Mutating a minibinder against a MarR family transcriptional regulator

The target is a bacterial MarR family transcriptional regulator.

Target sequence: MSARPAPSWDPEAAPTFWINHASRLLMRQFEQRLRPLDFGMAYMPVVIALEEQGPLLQKQLAEYARVEQPTMAALLTRMERDGLIQREPHPDDKRASQISLSAKARERLPRAKEQLTEVAEQATAGLSERERATFMALLHRVVANLEPASGD

Starting binder sequence: GETRAERALKRAIENLEKAEAYEGDKEKILEYLQRAWNAINDAAYFAVIDDEPVDLGEFFEADEDFLRRFFELFRRLRAQ

Predicted starting complex, target first:
Amino acid sequence: MSARPAPSWDPEAAPTFWINHASRLLMRQFEQRLRPLDFGMAYMPVVIALEEQGPLLQKQLAEYARVEQPTMAALLTRMERDGLIQREPHPDDKRASQISLSAKARERLPRAKEQLTEVAEQATAGLSERERATFMALLHRVVANLEPASGD
Amino acid sequence: GETRAERALKRAIENLEKAEAYEGDKEKILEYLQRAWNAINDAAYFAVIDDEPVDLGEFFEADEDFLRRFFELFRRLRAQ
């Protein structure tokens, strides 16, 4: 009697398994470090966009974060309740409103960025500069392969 | 109501429990483990992308317990 074959499904052999697992470990680390600052993980793309670009419309934020309008609206409502953003009339169109960071968010953002940096340093600890560069290049290629193709 | 993350987490745990309890061949156990793995990845995605009232601390505790049990069973199957 011949030996039975190994099971066909082996998630640990696939690079995508490890990408997903690493992502989940990162999400746990980010939650633990950002929660004391009142930042939700989903808030960070919005916070960063507002810090870098100044006040923005909800539409611009939804496009930046790649989420649908109702999803962004709900997120912004929660961020406003947490005291991290404010709404103000658009200077050029009073029917429109724009979103800006609150003083609370601006005060806490440097610490939040420090936490994100520390997690990234921990995750890549022990990699040489050459290994980091290769890793980044390979990850960029994987991301490019998975992004939607241009419409044609 | 129940969030998409909570529903997916429930599906993940249900399939993991089926895998742990199944007394038949390895192939069926692996099918349950694959379904559990797909569901836990959905749950983690929804927990991040959906900004609904989910206690993320409790979610990640459940996720950690899931991963420990999943890998324990999966590795035992591979050692056979």
């Amino acid at each position: 009697m011949s030996a039975r074959p190994a099971p066909s499904w082996d998630p640990e052999a696939a690079p995508t398994f490890w990408i997903n697992h690493a992502s989940r470990l990162l999400m746990r680390q980010f939650e633990q470090r950002l929660r004391p600052l009142d930042f939700g993980m989903a808030y960070m793309p919005v916070v960063i966009a507002l810090e870098e670009q100044g006040p923005l419309l909800q539409k611009q934020l939804a496009e930046y974060a790649r989420v649908e309008q109702p999803t962004m609206a709900a997120l912004l409502t929660r961020m406003e309740r947490d005291g991290l953003i404010q709404r103000e009339p658009h200077p050029d169109d009073k029917r429109a409103s724009q979103i800006s960071l609150s003083a609370k968010a601006r005060e806490r953002l440097p610490r939040a960025k420090e936490q994100l940096t520390e997690v990234a340093e921990q995750a890549t600890a022990g990699l040489s500069e050459r290994e980091r560069a290769t890793f980044m290049a390979l990850l960029h290629r994987v991301v490019a392969n998975l992004e939607p193709a241009s419409g044609d | 109501g129940e969030t998409r993350a909570e529903r997916a987490l429930k599906r993940a745990i249900e399939n993991l429990e089926k895998a742990e309890a199944y007394e038949g061949d390895k192939e069926k156990i692996l099918e349950y483990l694959q379904r559990a793995w797909n569901a836990i990845n959905d749950a983690a995605y929804f927990a991040v992308i959906d900004d609904e009232p989910v206690d993320l601390g409790e979610f990640f505790e459940a996720d950690e317990d899931f991963l420990r049990r999943f890998f324990e069973l999966f590795r035992r199957l591979r050692a056979q």

All structures and effects described here are computed, and none has been confirmed by experiment.

What happens when p.Phe60Ala removes an aromatic ring from the binder's third helix?

Result: The predicted effect is negative, so the starting design remains the parent, the best design so far. Phe60 lies against target Met27, Arg28 and Glu31, whereas the alanine variant cannot be placed reliably on the target. A methyl group is probably too small to cover this patch.

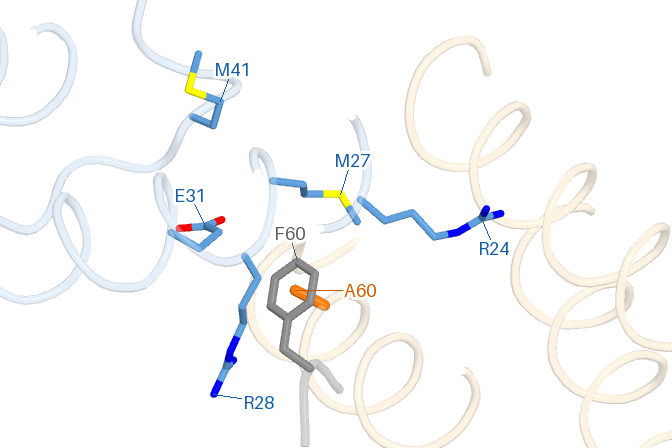
The p.Phe60Ala site, with the old side chain gray, the new one orange, and target residues including Met27, Arg28 and Glu31 blue. The close-ups each come from a single predicted structure, whose polar contacts are dashed; the description keeps to bonds found in a majority of the models.

How does the binder fare with p.Gln34Val in its second helix and p.Phe70Leu in its third?

Result: It is less likely to bind, by the model, and the pair is dropped. Both original residues rest against target Trp9, and the variant's position is uncertain. Smaller side chains may cradle the tryptophan less well, but neither mutation can be blamed alone.

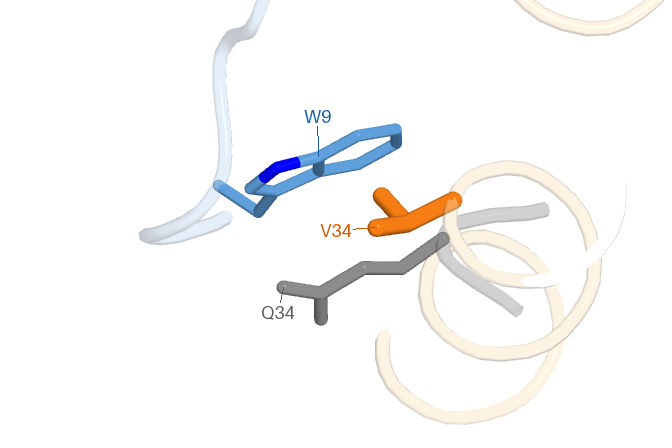
The p.Gln34Val site beside target Trp9, with the variant overlaid on the parent's pose.

What comes of combining p.Glu52Gln, in a binder loop, with p.Phe71Met, in the third helix?

Result: The predicted effect is neutral, and the parent stays. Gln52 makes a backbone hydrogen bond with target Arg78, where Glu52 has no lasting contact. Met71 keeps the phenylalanine's contact with target Phe17 but loses His21. The gain and loss may cancel, or both may be minor.

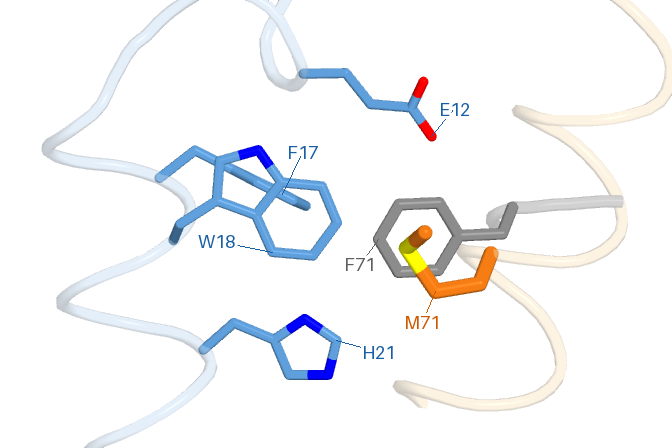
The p.Phe71Met site among target Glu12, Phe17, Trp18 and His21.

What does a small branched side chain do at binder position 60, through p.Phe60Val?

Result: Predicted binding is about the same, and the mutation is not kept. Val60 reaches target Met27 and Arg28, though not Glu31. Binder Asn41 and Phe59 gain contacts with target Asn20 and Met27, respectively, while binder Ile40 and Val48 lose theirs with target Arg24 and Met41. Unlike alanine, valine seems to offer enough nonpolar surface.

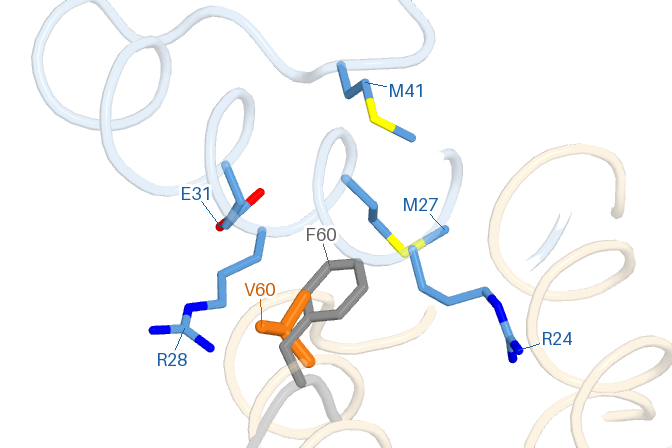
The p.Phe60Val site facing target Met27, Arg28 and Glu31.

Does it matter if p.Phe74His exchanges one ring for another late in the binder's third helix?

Result: The variant is expected to be a weaker binder and is set aside. Phe74 covers target Pro11 and Glu12, and with histidine no dependable arrangement emerges. In this parent, a more polar ring may be a poorer partner for the proline.

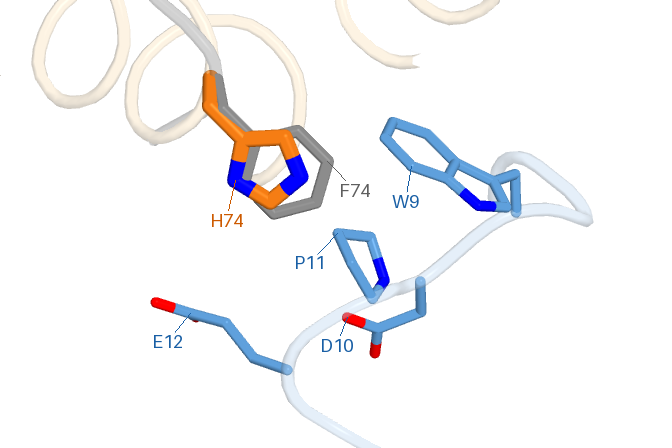
The p.Phe74His site near target Pro11 and Glu12, with the variant overlaid on the parent's pose.

What if p.Arg78Lys swaps one basic residue for another near the binder's C terminus?

Result: By the model, binding is about as likely as before, and the parent keeps arginine. Either residue forms a salt bridge with target Glu12, which suggests that the charge matters more here than the group carrying it.

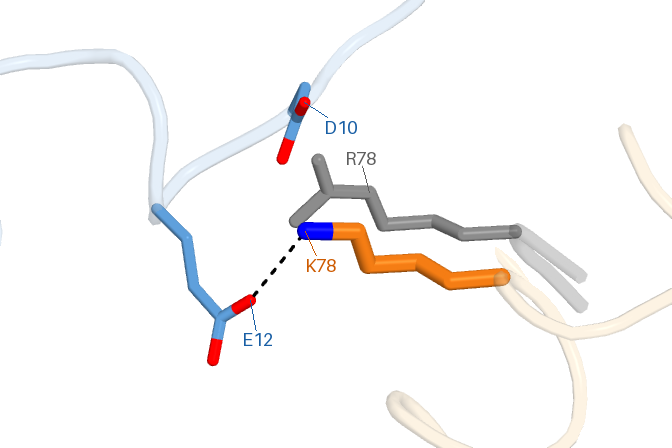
The p.Arg78Lys site beside target Asp10 and Glu12.

How do p.Phe60Ile and p.Phe74Lys act together on the binder's third helix?

Result: Their predicted effect is negative, and neither is retained. The parent's rings cover separate target patches, around Met27 and Pro11, and the variant has no trustworthy placement. Since valine is tolerated at position 60, lysine is the likelier cause, but this step does not isolate it.

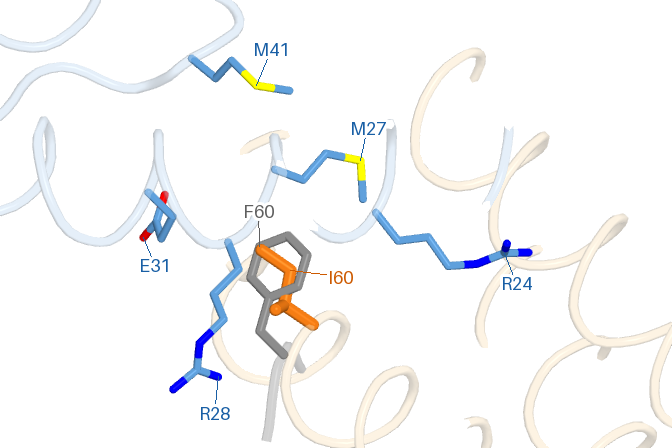
The p.Phe60Ile site with target Met27, Arg28 and Glu31.

What follows when p.Glu64Asp shortens an acidic side chain in the same helix?

Result: The model makes this variant less likely to bind, so the parent stands. Glu64 lies along target Arg28 and forms a salt bridge with it. Aspartate may be too short to do the same, although the variant's structure is too uncertain to show this.

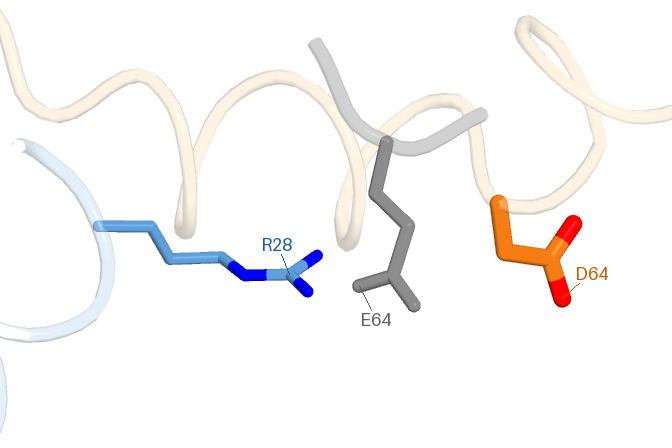
The p.Glu64Asp site next to target Arg28, with the variant overlaid on the parent's pose.

What does reversing a charge with p.Asp50Lys do at the end of the binder's second helix?

Result: The predicted effect is positive, and this variant becomes the parent. Asp50 has no consistent partner, and Lys50 only grazes target Thr71. So faint a contact does not explain the gain.

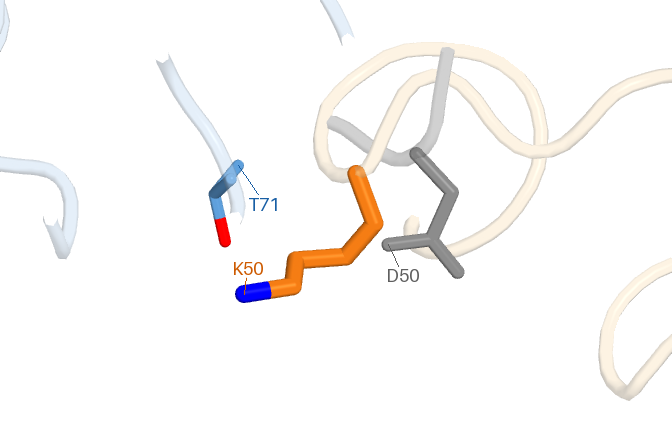
The p.Asp50Lys site near target Thr71.

With Lys50 in place, how does the binder respond to p.Leu33Arg in the second helix and p.Phe71Val in the third?

Result: It is expected to be a far weaker binder, and both mutations are discarded. In the parent, Leu33 brushes target Trp9 and Phe71 sits against target Phe17 and His21; the variant finds no convincing fit. Valine may leave a gap, or arginine may disturb the binder's own packing, and the two possibilities cannot be separated.

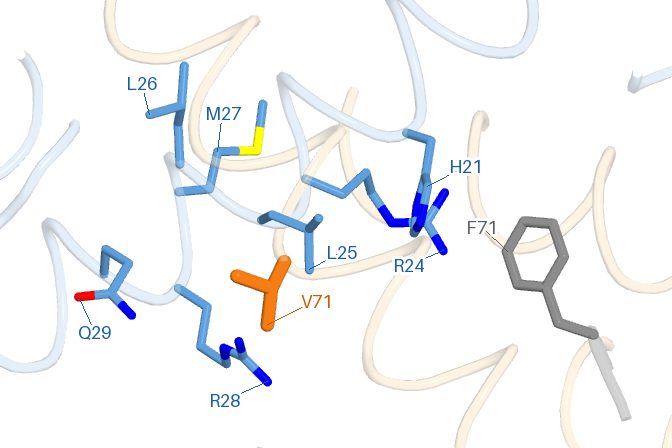
The p.Phe71Val site with target His21 and Arg24 through Gln29, the variant overlaid on the parent's pose.

What happens when p.Leu67Asp replaces a nonpolar side chain with an acid midway along the binder's third helix?

Result: The variant is far more likely to bind, by the model, and becomes the parent. Leu67 leans on target His21, whereas Asp67 forms salt bridges with target Arg24 and Arg28. Binder Asp63 also gains a bridge to Arg28. These arginines lie a helical turn apart, and a carboxylate probably suits their shared positive patch much better than leucine does.

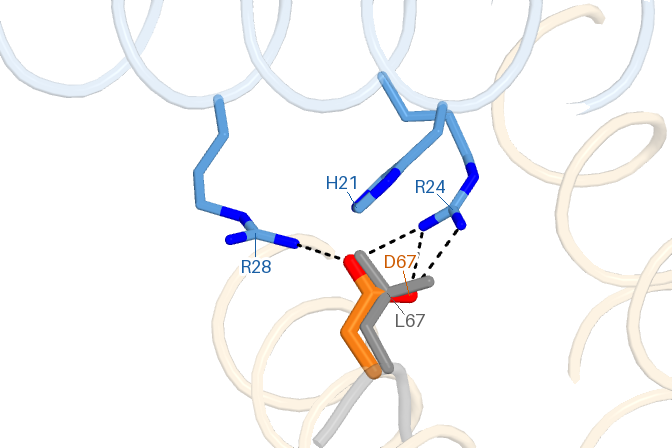
The p.Leu67Asp site among target His21, Arg24 and Arg28.

On a parent carrying Lys50 and Asp67, what is the effect of p.Phe74Leu?

Result: Predicted binding hardly changes, and Phe74 stays. Leucine covers target Pro11 and Glu12 as phenylalanine does, so these contacts apparently need no aromatic ring.

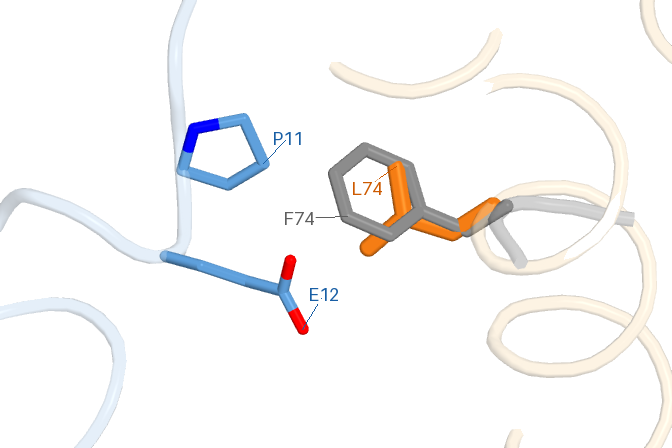
The p.Phe74Leu site beside target Pro11 and Glu12.

And what if p.Phe74Ser makes that binder position small and polar?

Result: The predicted effect is again neutral, leaving the parent unchanged. Ser74 loses target Pro11 and only skims Glu12. Binder Phe71 picks up target Glu12 and Trp18, while binder Trp37 loses target Trp9. The new contacts may compensate, or Asp67 may make this parent more forgiving than the one that receives histidine.

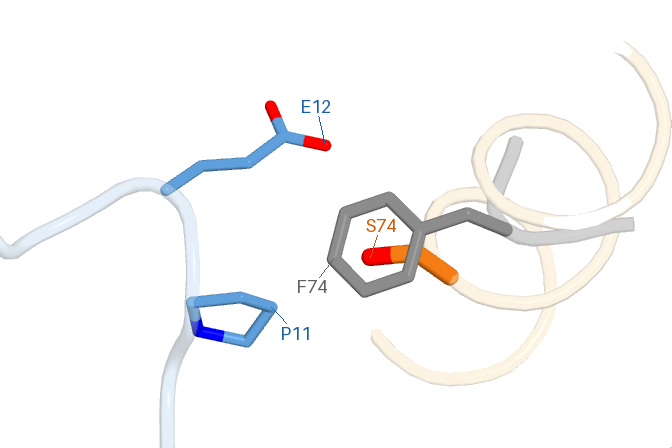
The p.Phe74Ser site with target Pro11 and Glu12.

How does leucine compare with the ring at binder position 60, in p.Phe60Leu?

Result: The variant is expected to bind about equally well and is not adopted. Leu60 keeps target Arg28 and Glu31 but gives up Met27. As with valine, a moderately sized nonpolar side chain appears sufficient.

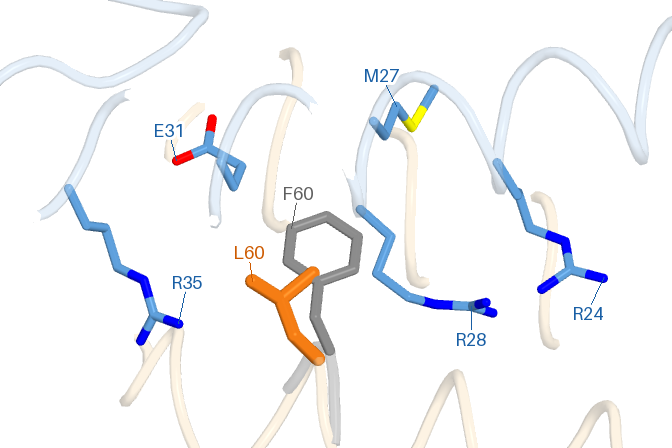
The p.Phe60Leu site facing target Met27, Arg28 and Glu31.

What does p.Leu56Phe do by adding a ring near the start of the binder's third helix?

Result: The model finds little difference, so Leu56 remains. The side chain's contact moves from target Glu31 to Arg35. Binder Val48 now meets Glu31, and binder Asp51 forms a salt bridge with Arg35. New contacts evidently need not add up to stronger predicted binding.

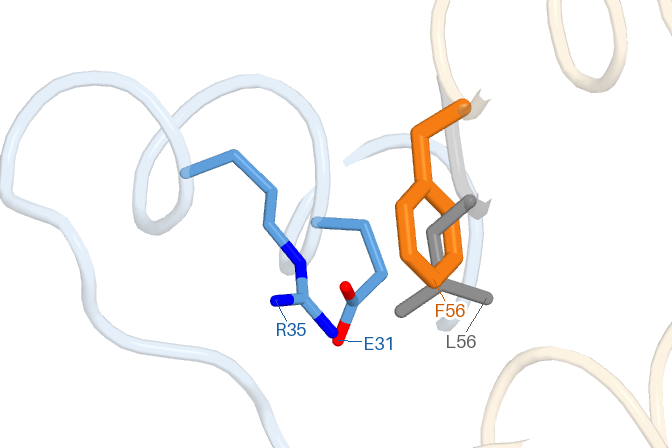
The p.Leu56Phe site near target Glu31 and Arg35.

What if the binder trades away two acids, through p.Asp51Leu in the loop and p.Glu64Arg in the third helix?

Result: The variant is expected to be a stronger binder, and both mutations are kept. Asp51 scarcely reaches target Arg78, whereas Leu51 settles against the nonpolar target residues Ala42 and Val67. Glu64 in this parent touches target Arg28 without its earlier salt bridge, and Arg64 keeps that contact. Elsewhere, binder Glu27 gains a hydrogen bond to target Ser8, and binder Leu56 meets target Ala42. Leucine's packing plausibly helps, and Asp63 and Asp67 may have freed position 64 from pairing with Arg28, but the credit belongs to the two mutations jointly.

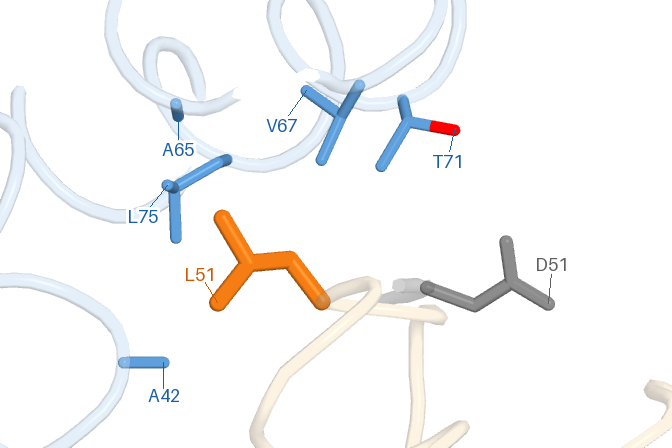
The p.Asp51Leu site near target Ala42 and Val67, with the old binder overlaid on the new pose.

The best design overall carries p.Asp50Lys, p.Asp51Leu, p.Glu64Arg and p.Leu67Asp. Its interface is modelled with confidence, and it is expected to be a far stronger binder than the starting design.

Final binder sequence: GETRAERALKRAIENLEKAEAYEGDKEKILEYLQRAWNAINDAAYFAVIKLEPVDLGEFFEADRDFDRRFFELFRRLRAQ

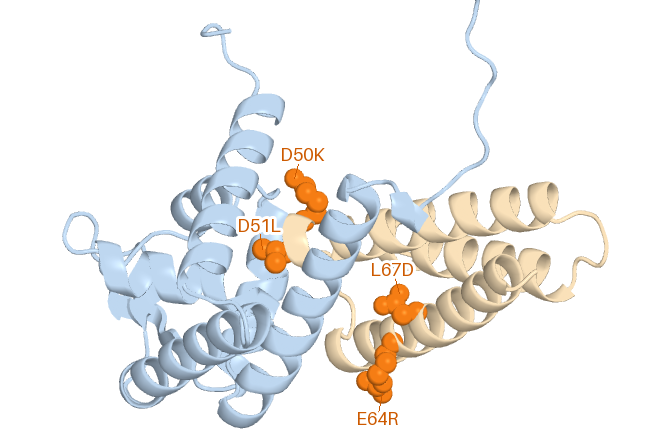
The whole final complex, with the target pale blue, the binder pale orange, and side chains that differ from the start as orange spheres.

What, then, does this target want from a binder? Above all, the predictions favor acids facing target Arg24 and Arg28, supplied by binder Asp63 and Asp67. Around them, binder Gln34, Trp37, Phe70 and Phe71 cover the target surface formed by Trp9, Phe17 and His21. Binder position 60 suits a nonpolar residue of at least valine's size, and either arginine or lysine at 78 pairs with target Glu12. The predictions also favor binder Lys50, which in the final complex hydrogen bonds to the backbone of target Arg66, and binder Leu51 against target Ala42 and Val67, tested only alongside Arg64.

They argue against alanine at binder position 60 and against the paired mutations at 34 and 70 or at 33 and 71. In the starting design they also disfavor aspartate at 64, histidine at 74, and isoleucine at 60 combined with lysine at 74. Positions 64 and 74 accept other residues in later parents, so what they need may depend on the rest of the interface.